# Minibinder substitutions against YcnE

The target is the putative monooxygenase YcnE from Vibrio.

Target sequence: MSQFCLIAEIQAHQGKAEAIEAQLKILVEASRKEEGCVAYELYRDETKADLFIMREIWASEQVLEQHQQTAHFQNFVAVAEKENLMASLVARPLTLVV

Starting binder: RFVFEAYDAATGELLYSIDLNALPEEGSGRTHEYKWFAPDGRFFYRALIEGYRISPRAERLVDRIAELVAADLDPDEIEAEVREAHAEIAR

In silico complex, binder last:
């Protein structure tokens, strides 16, 4: 009941999709090792160009906040900002139905 | 609560903040966060919206902001356009 579910929609800037995918793969590998990471799955949308979707389930919202303070998360943010990889980032919380 | 912020990407300086609360949300709930990054990497923008559902008026404004950032307008131009759109939508 306390799990926090979300999707993050990450739009790459034109020409940056391969670069951000590489960085997102590094983030996935490290994030899956975190205590409290229930699911961390990266998808690439088949219709919208250069759109990535991360499906995330955390043991709690507090655990998600801790994830955002990790070195590997901060490194992803730093690289994405330095190289201007993302056009947008939208976090969409979800309620589990079944 | 609905707030729109613009930042200098190199320094992290807040350039301005716009209170868009005239587009009220029904009930409190989850915070929805939107971030946009200028194509040249010089600026980024952030919107925070509290509410169980994002109202159609708030969605219209979010869509407009996305268009403005993608059009690579300067932060001052975006500020003016967002304030105008907010006033129009809030009527």
């Amino acid at each position: 009941m306390s799990q926090f579910c979300l999707i993050a929609e990450i739009q790459a800037h034109q020409g940056k999709a391969e670069a951000i995918e590489a960085q997102l793969k590094i983030l996935v590998e490290a994030s899956r090792k975190e205590e409290g990471c229930v699911a961390y799955e990266l998808y690439r949308d088949e219709t919208k160009a250069d759109l990535f979707i991360m499906r995330e389930i955390w043991a709690s919202e507090q655990v998600l906040e801790q994830h955002q303070q990790t070195a590997h998360f901060q490194n992803f943010v730093a690289v994405a900002e330095k190289e201007n990889l993302m056009a947008s980032l939208v976090a969409r919380p979800l309620t589990l139905v079944v | 609560r609905f707030v729109f912020e613009a930042y200098d990407a190199a320094t992290g300086e807040l350039l301005y903040s716009i209170d868009l609360n005239a587009l009220p949300e029904e009930g409190s709930g989850r915070t929805h966060e939107y971030k946009w990054f200028a194509p040249d990497g010089r600026f980024f923008y952030r919107a925070l919206i509290e509410g169980y559902r994002i109202s159609p008026r708030a969605e219209r404004l979010v869509d407009r902001i996305a268009e403005l950032v993608a059009a690579d307008l300067d932060p001052d131009e975006i500020e003016a356009e967002v304030r105008e759109a907010h006033a129009e939508i809030a009527r």

All structures and binding effects here are predicted, not measured.

## F37I

Binder Phe37, in the third strand, packs against target Met86, Ala87 and Ser88, and its backbone hydrogen-bonds to target His13 and Ala87. With F37I, the binder is predicted to bind much more loosely, so the starting design remains the parent. No reliable bound structure emerges. Isoleucine is also hydrophobic, but its shorter, branched shape probably cannot replace a flat ring here.

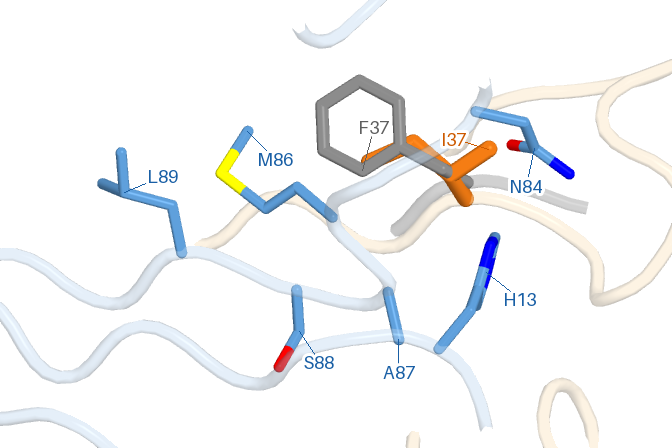
F37I beside target His13, Met86 and Ala87, with the old side chain gray, the new one orange and target residues blue. Dashes in these pictures mark polar contacts in a single prediction; only those that persist from model to model count as bonds in the text.

## R30H/K35H/F37E/D40S

Binder Arg30, in a loop, rests on target Phe4 and Pro93 and forms a salt bridge with target Glu61. Binder Lys35 packs and pairs backbones with target Leu89, Asp40 grazes target Asn84, and the Phe37 ring is replaced too. The computed verdict is strongly unfavorable, and the parent stays. The model cannot place this binder with confidence. A charge at the hydrophobic position 37 is a plausible cause, though it is not isolated.

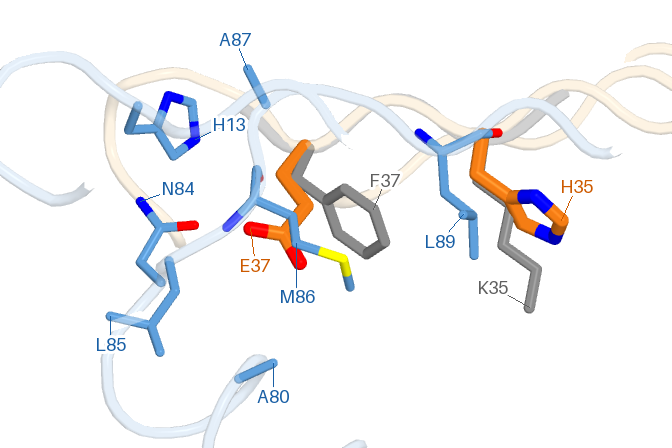
F37E and K35H laid onto the parent's pose, near target Met86, Ala87 and Leu89.

## Y34P/F37L/P39A/D40A

Besides Phe37 and Asp40, this changes binder Tyr34, which lies against target Val90, and Pro39, whose backbone hydrogen-bonds to target Asn84. When these substitutions enter the parent, predicted binding is greatly weakened, so none is kept. No convincing complex forms. Proline may distort the binding strand, compounding the loss of the ring at 37.

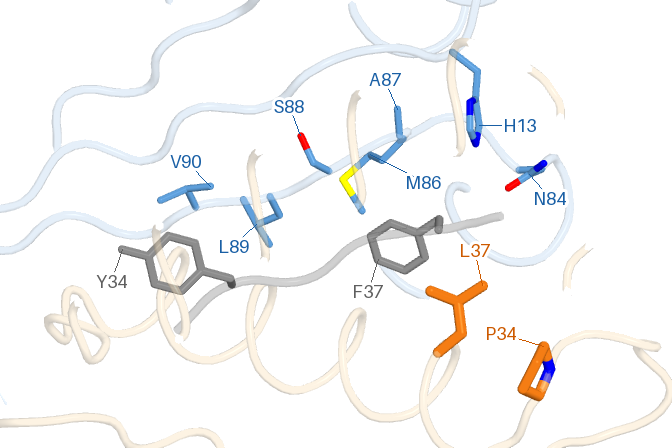
F37L and Y34P overlaid on the parent's pose, with target Met86, Ala87 and Val90.

## R30K/E33N/K35N/D40E

Binder Glu33 pairs its backbone with target Ala91, while Arg30, Lys35 and Asp40 meet target Phe4/Glu61/Pro93, Leu89 and Asn84, respectively. One would expect this variant to bind about as tightly as the parent, which stays.

Asn33 and Asn35 preserve the strand pairing, and Asn35 trades packing on target Leu89 for another hydrogen bond to its backbone. Lys30 keeps target Pro93, leaves Phe4 and Glu61, and bonds to the target's Leu94 backbone. Glu40 remains peripheral. The salt bridge seems dispensable when other contacts can compensate.

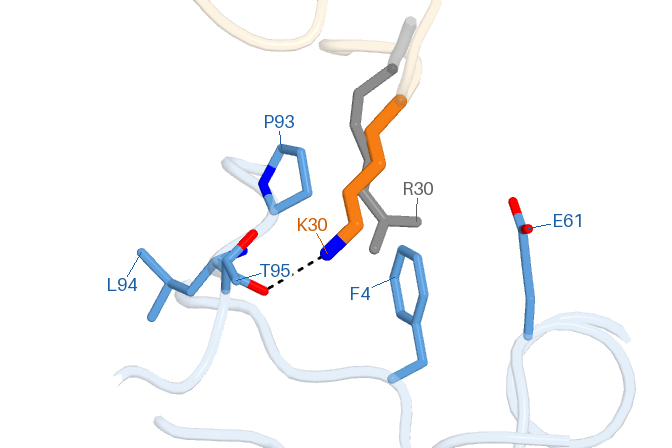
R30K among target Phe4, Glu61, Pro93 and Leu94.

## R30F/E33G/A38L/P39S

Binder Ala38 makes backbone hydrogen bonds to target His13 and Asn84. It changes along with Pro39, also at target Asn84, and Arg30 and Glu33 at the strand's other end. Modelled binding strength is far lower, and the parent is retained. The placement is uncertain even though Phe37 survives. Glycine could loosen the strand, or leucine could crowd the following loop.

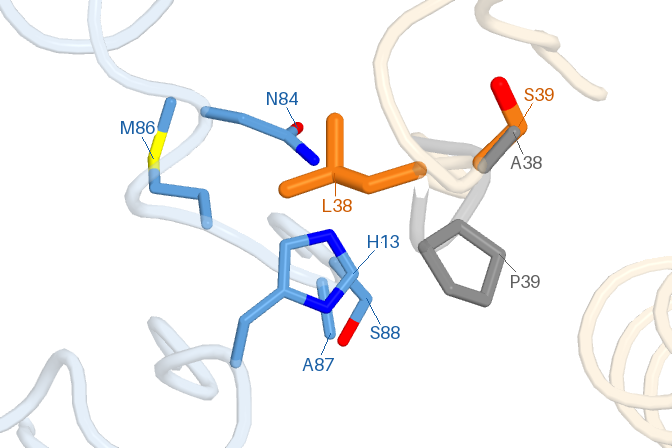
A38L and P39S superimposed on the parent's pose, near target His13 and Asn84.

## R30L/E33P/F37Q/A38P

Binder Glu33, Phe37 and Ala38 all hydrogen-bond to the target through their backbones, and Arg30 supplies the salt bridge. This set is predicted to bind far more loosely and is dropped. There is no trustworthy complex to inspect. Proline lacks a backbone NH, which could disrupt that bonding, and glutamine is an unlikely stand-in for an aromatic ring.

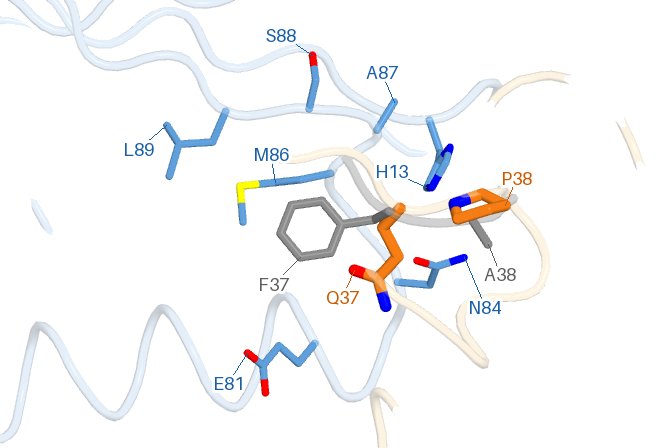
F37Q and A38P placed on the parent's pose, beside target His13, Asn84 and Met86.

## R30Y/T31R/Y34R/F37P

Binder Thr31 only brushes target Pro93, whereas Arg30, Tyr34 and Phe37 pack along the target from Pro93 to Met86. The predicted verdict is heavily unfavorable, leaving the parent in place. No dependable binding mode appears. F37P removes both the ring and a backbone donor, which may be enough, although the other substitutions could contribute.

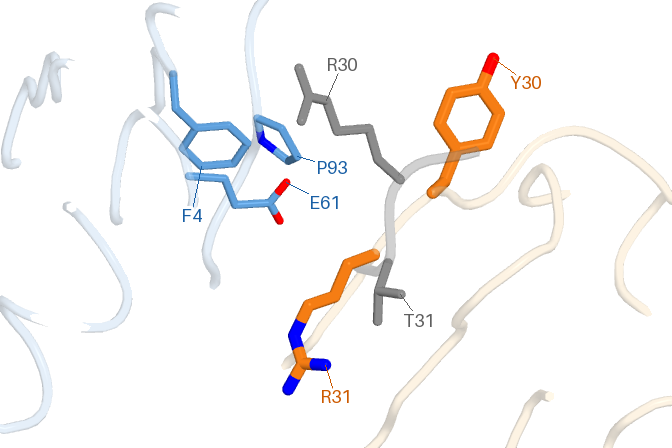
R30Y and T31R mapped onto the parent's pose, near target Phe4, Glu61 and Pro93.

## R30E/Y34L/F37L/P39F

Here the binder residues contacting target Glu61, Val90, Met86 and Asn84 change together. Computed binding is severely weakened, and the parent carries on. The model settles on no clear arrangement. Glu30 might repel target Glu61, but the missing Phe37 ring is an equally reasonable suspect.

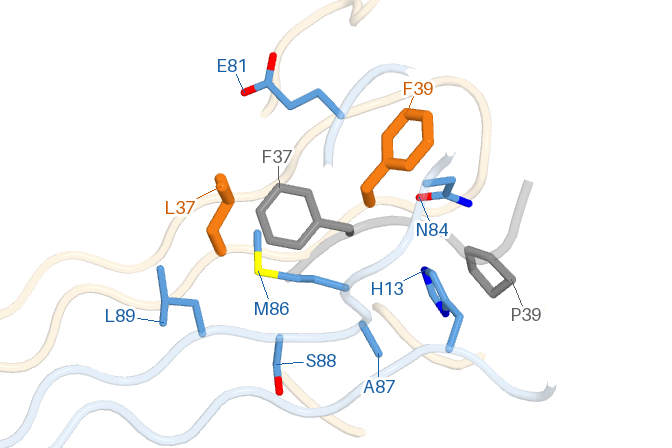
F37L and P39F set onto the parent's pose, with target His13, Asn84 and Met86.

## H32P

Binder His32, in the loop just before the strand, makes only glancing contact with target Pro93. One would expect H32P to bind more tightly, and it becomes the parent. Pro32 packs against target Arg92. Its ring offers a nonpolar surface and may also steady the approach to the strand without interrupting the backbone pairing.

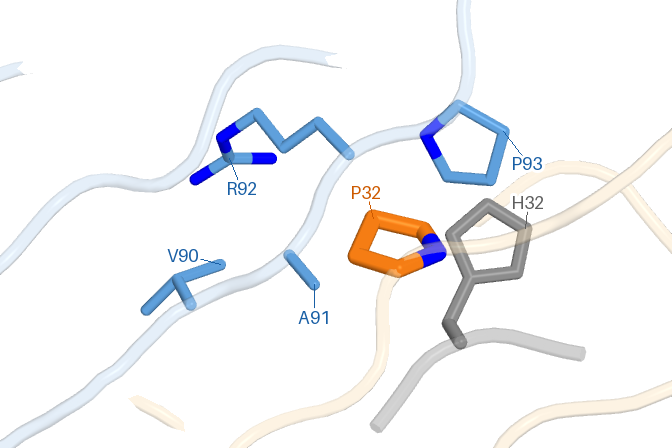
H32P next to target Arg92 and Pro93.

## K35L/A38S/V62L/D74P

Binder Lys35 lies on target Leu89, and Ala38 bonds to target His13 and Asn84. Binder Val62, in a helix, and Asp74, in a loop, have no lasting target contact. Predicted binding strength is higher, so this is the new parent.

Leu35 retains both packing and pairing, and Ser38 keeps the bond to target His13 but loses Asn84. Binder Arg30 gains a bond to the target's Leu94 backbone, while Phe37 comes off target Ser88. Leucine plausibly suits target Leu89 better than a charged side chain does, but its share of the gain is unknown.

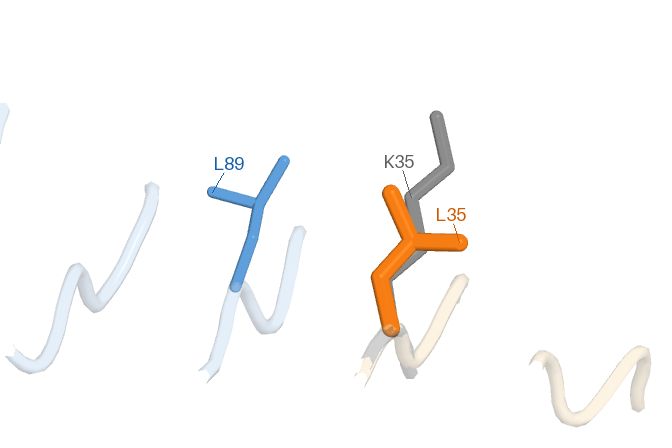
K35L beside target Leu89.

## R30L/E33Q/L35S

Binder Arg30 now contacts target Phe4, Pro93 and Leu94, Glu33 pairs with target Ala91, and Leu35 packs on target Leu89. This variant is modelled as binding more loosely and is set aside.

Strand pairing holds and Phe37 regains target Ser88, but Leu30 retains only target Pro93, and Ser35 no longer packs. The smaller side chains probably leave too much target surface uncovered.

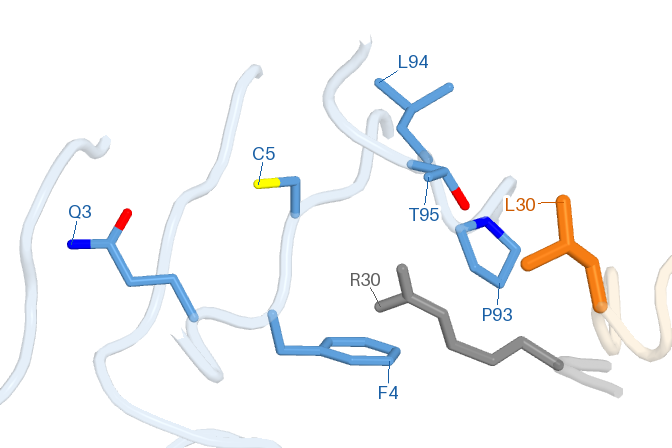
R30L near target Phe4, Pro93 and Leu94.

## E33K/Y34V/L35M/D40R

In this parent, binder Tyr34 both packs on target Val90 and hydrogen-bonds to target Arg92. Its neighbors Glu33 and Leu35 pair with the target strand, and Asp40 skims target Asn84. The computed verdict is unfavorable, so the parent stands.

Backbone pairing persists, and Arg40 stays marginal. Val34 still touches target Val90 but cannot bond to Arg92, while Met35 loses the packing on target Leu89. Either loss could matter.

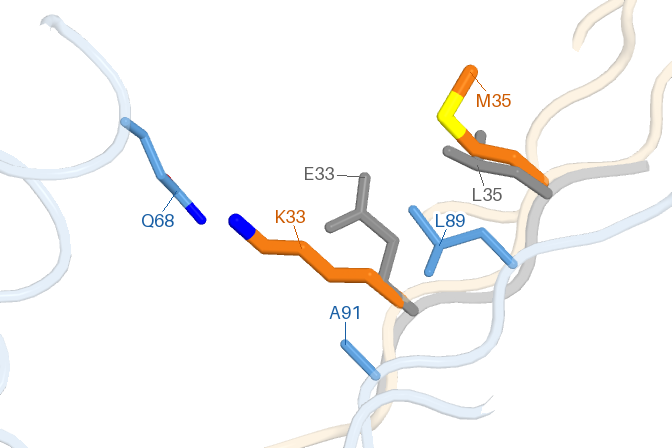
L35M and E33K near target Leu89 and Ala91.

## R30W/E33D/F37M/S38A

Binder Arg30 and Phe37 pack at opposite ends of the strand, Glu33 pairs with target Ala91, and Ser38 bonds to target His13. With these substitutions, predicted binding is sharply weakened, and the parent is unchanged. No credible pose results. Flexible methionine may be another poor replacement for Phe37, and tryptophan may be too bulky at 30.

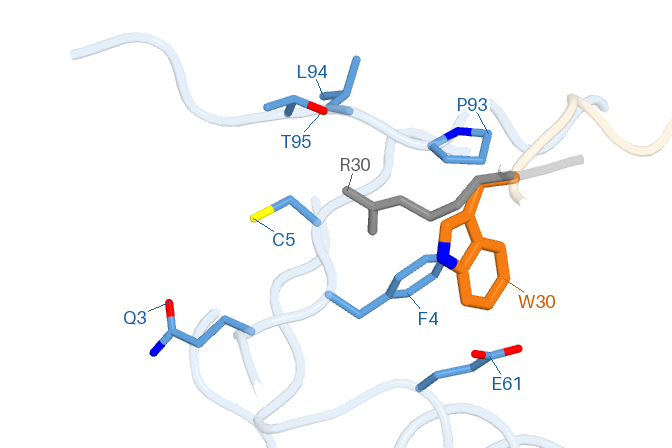
R30W with target Phe4, Glu61 and Pro93.

## F37L

Binder Phe37 packs on target Met86 and Ala87 and pairs backbones with the latter. One would expect F37L to bind much more weakly, so it is not adopted. Leu37 keeps the backbone bond but loses the packing. Together with F37I, this suggests the site needs the ring's size and shape as well as hydrophobicity.

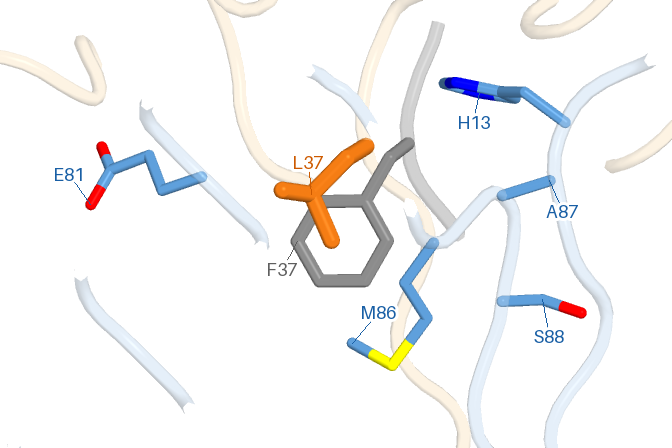
F37L beside target Met86 and Ala87.

## A9K/D40S/Y52V/A66G

Binder loop residues Ala9 and Asp40 lightly touch target Glu81 and Asn84, respectively. Binder Tyr52 and Ala66 make no consistent target contact. Computed binding strength is higher, and this design takes over as parent.

Lys9 packs along target Glu81, a helix residue, and hydrogen-bonds to its backbone. Ser40 stays peripheral, but Ser38 now bonds to target Asn84 and Pro39 packs on target His13. Lysine's reach probably extends the interface, although no design tests it alone.

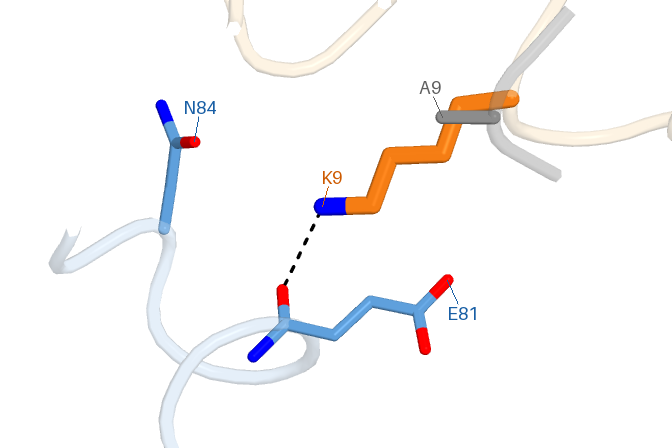
A9K near target Glu81 and Asn84.

## P24A/R30H/T31P

Binder Pro24, in a loop, has no stable target contact. Arg30 now packs on target Phe4 and Pro93, and Thr31 grazes target Ala91 and Pro93. This combination is predicted to bind more tightly and is carried forward.

His30 preserves the packing and adds a hydrogen bond to target Glu61. Pro31 just brushes target Pro93, and Ala24 stays clear. Histidine's compact, polar ring seems suited to this mixed patch, and proline may stiffen the loop. R30H also appeared in the large predicted loss with F37E, so a group's outcome need not reflect each member.

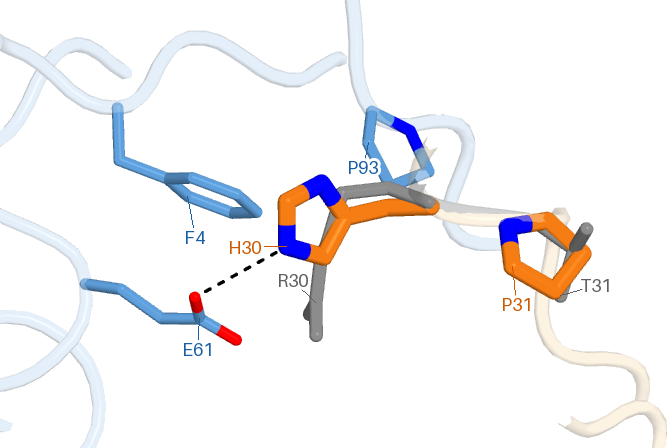
R30H and T31P near target Phe4, Glu61 and Pro93.

## What YcnE wants from a binder

That last design is the best overall, with a confidently modelled interface and much stronger predicted binding than the start.

Final binder: RFVFEAYDKATGELLYSIDLNALAEEGSGHPPEYLWFSPSGRFFYRALIEGVRISPRAERLLDRIGELVAADLPPDEIEAEVREAHAEIAR

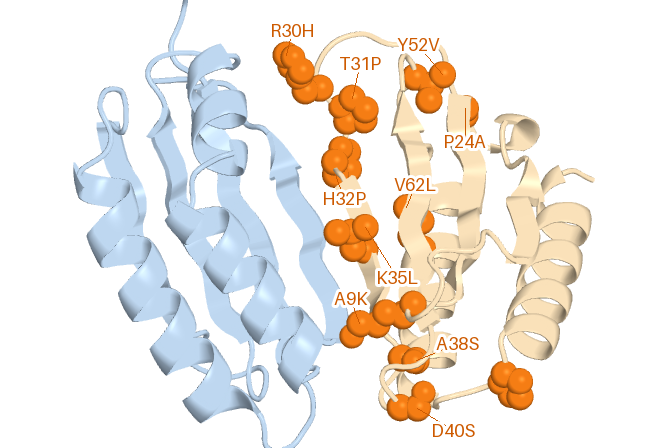
The final complex, with the target pale blue, the binder pale orange and side chains that differ from the start as orange spheres.

The predictions favor a binder strand whose positions 33, 35 and 37 pair with the backbone of target Ala91, Leu89 and Ala87. Phe37 against target Met86 and Ala87 is the clearest requirement. Tyr34 over target Val90 and Leu35 on target Leu89 are also favored, though neither is tested alone.

Around the strand, the best-supported choice is Pro32 against target Arg92. The predictions also favor, as parts of groups, a polar ring at binder position 30 for target Phe4, Glu61 and Pro93, and a long lysine at 9 for target Glu81. Small Ser38 and Pro39 present backbone bonds toward target His13 and Asn84.

Above all, avoid trading Phe37 for an aliphatic or polar residue. Be wary of proline or glycine within the pairing strand, and of substitutions that keep backbone bonds but give up side-chain packing.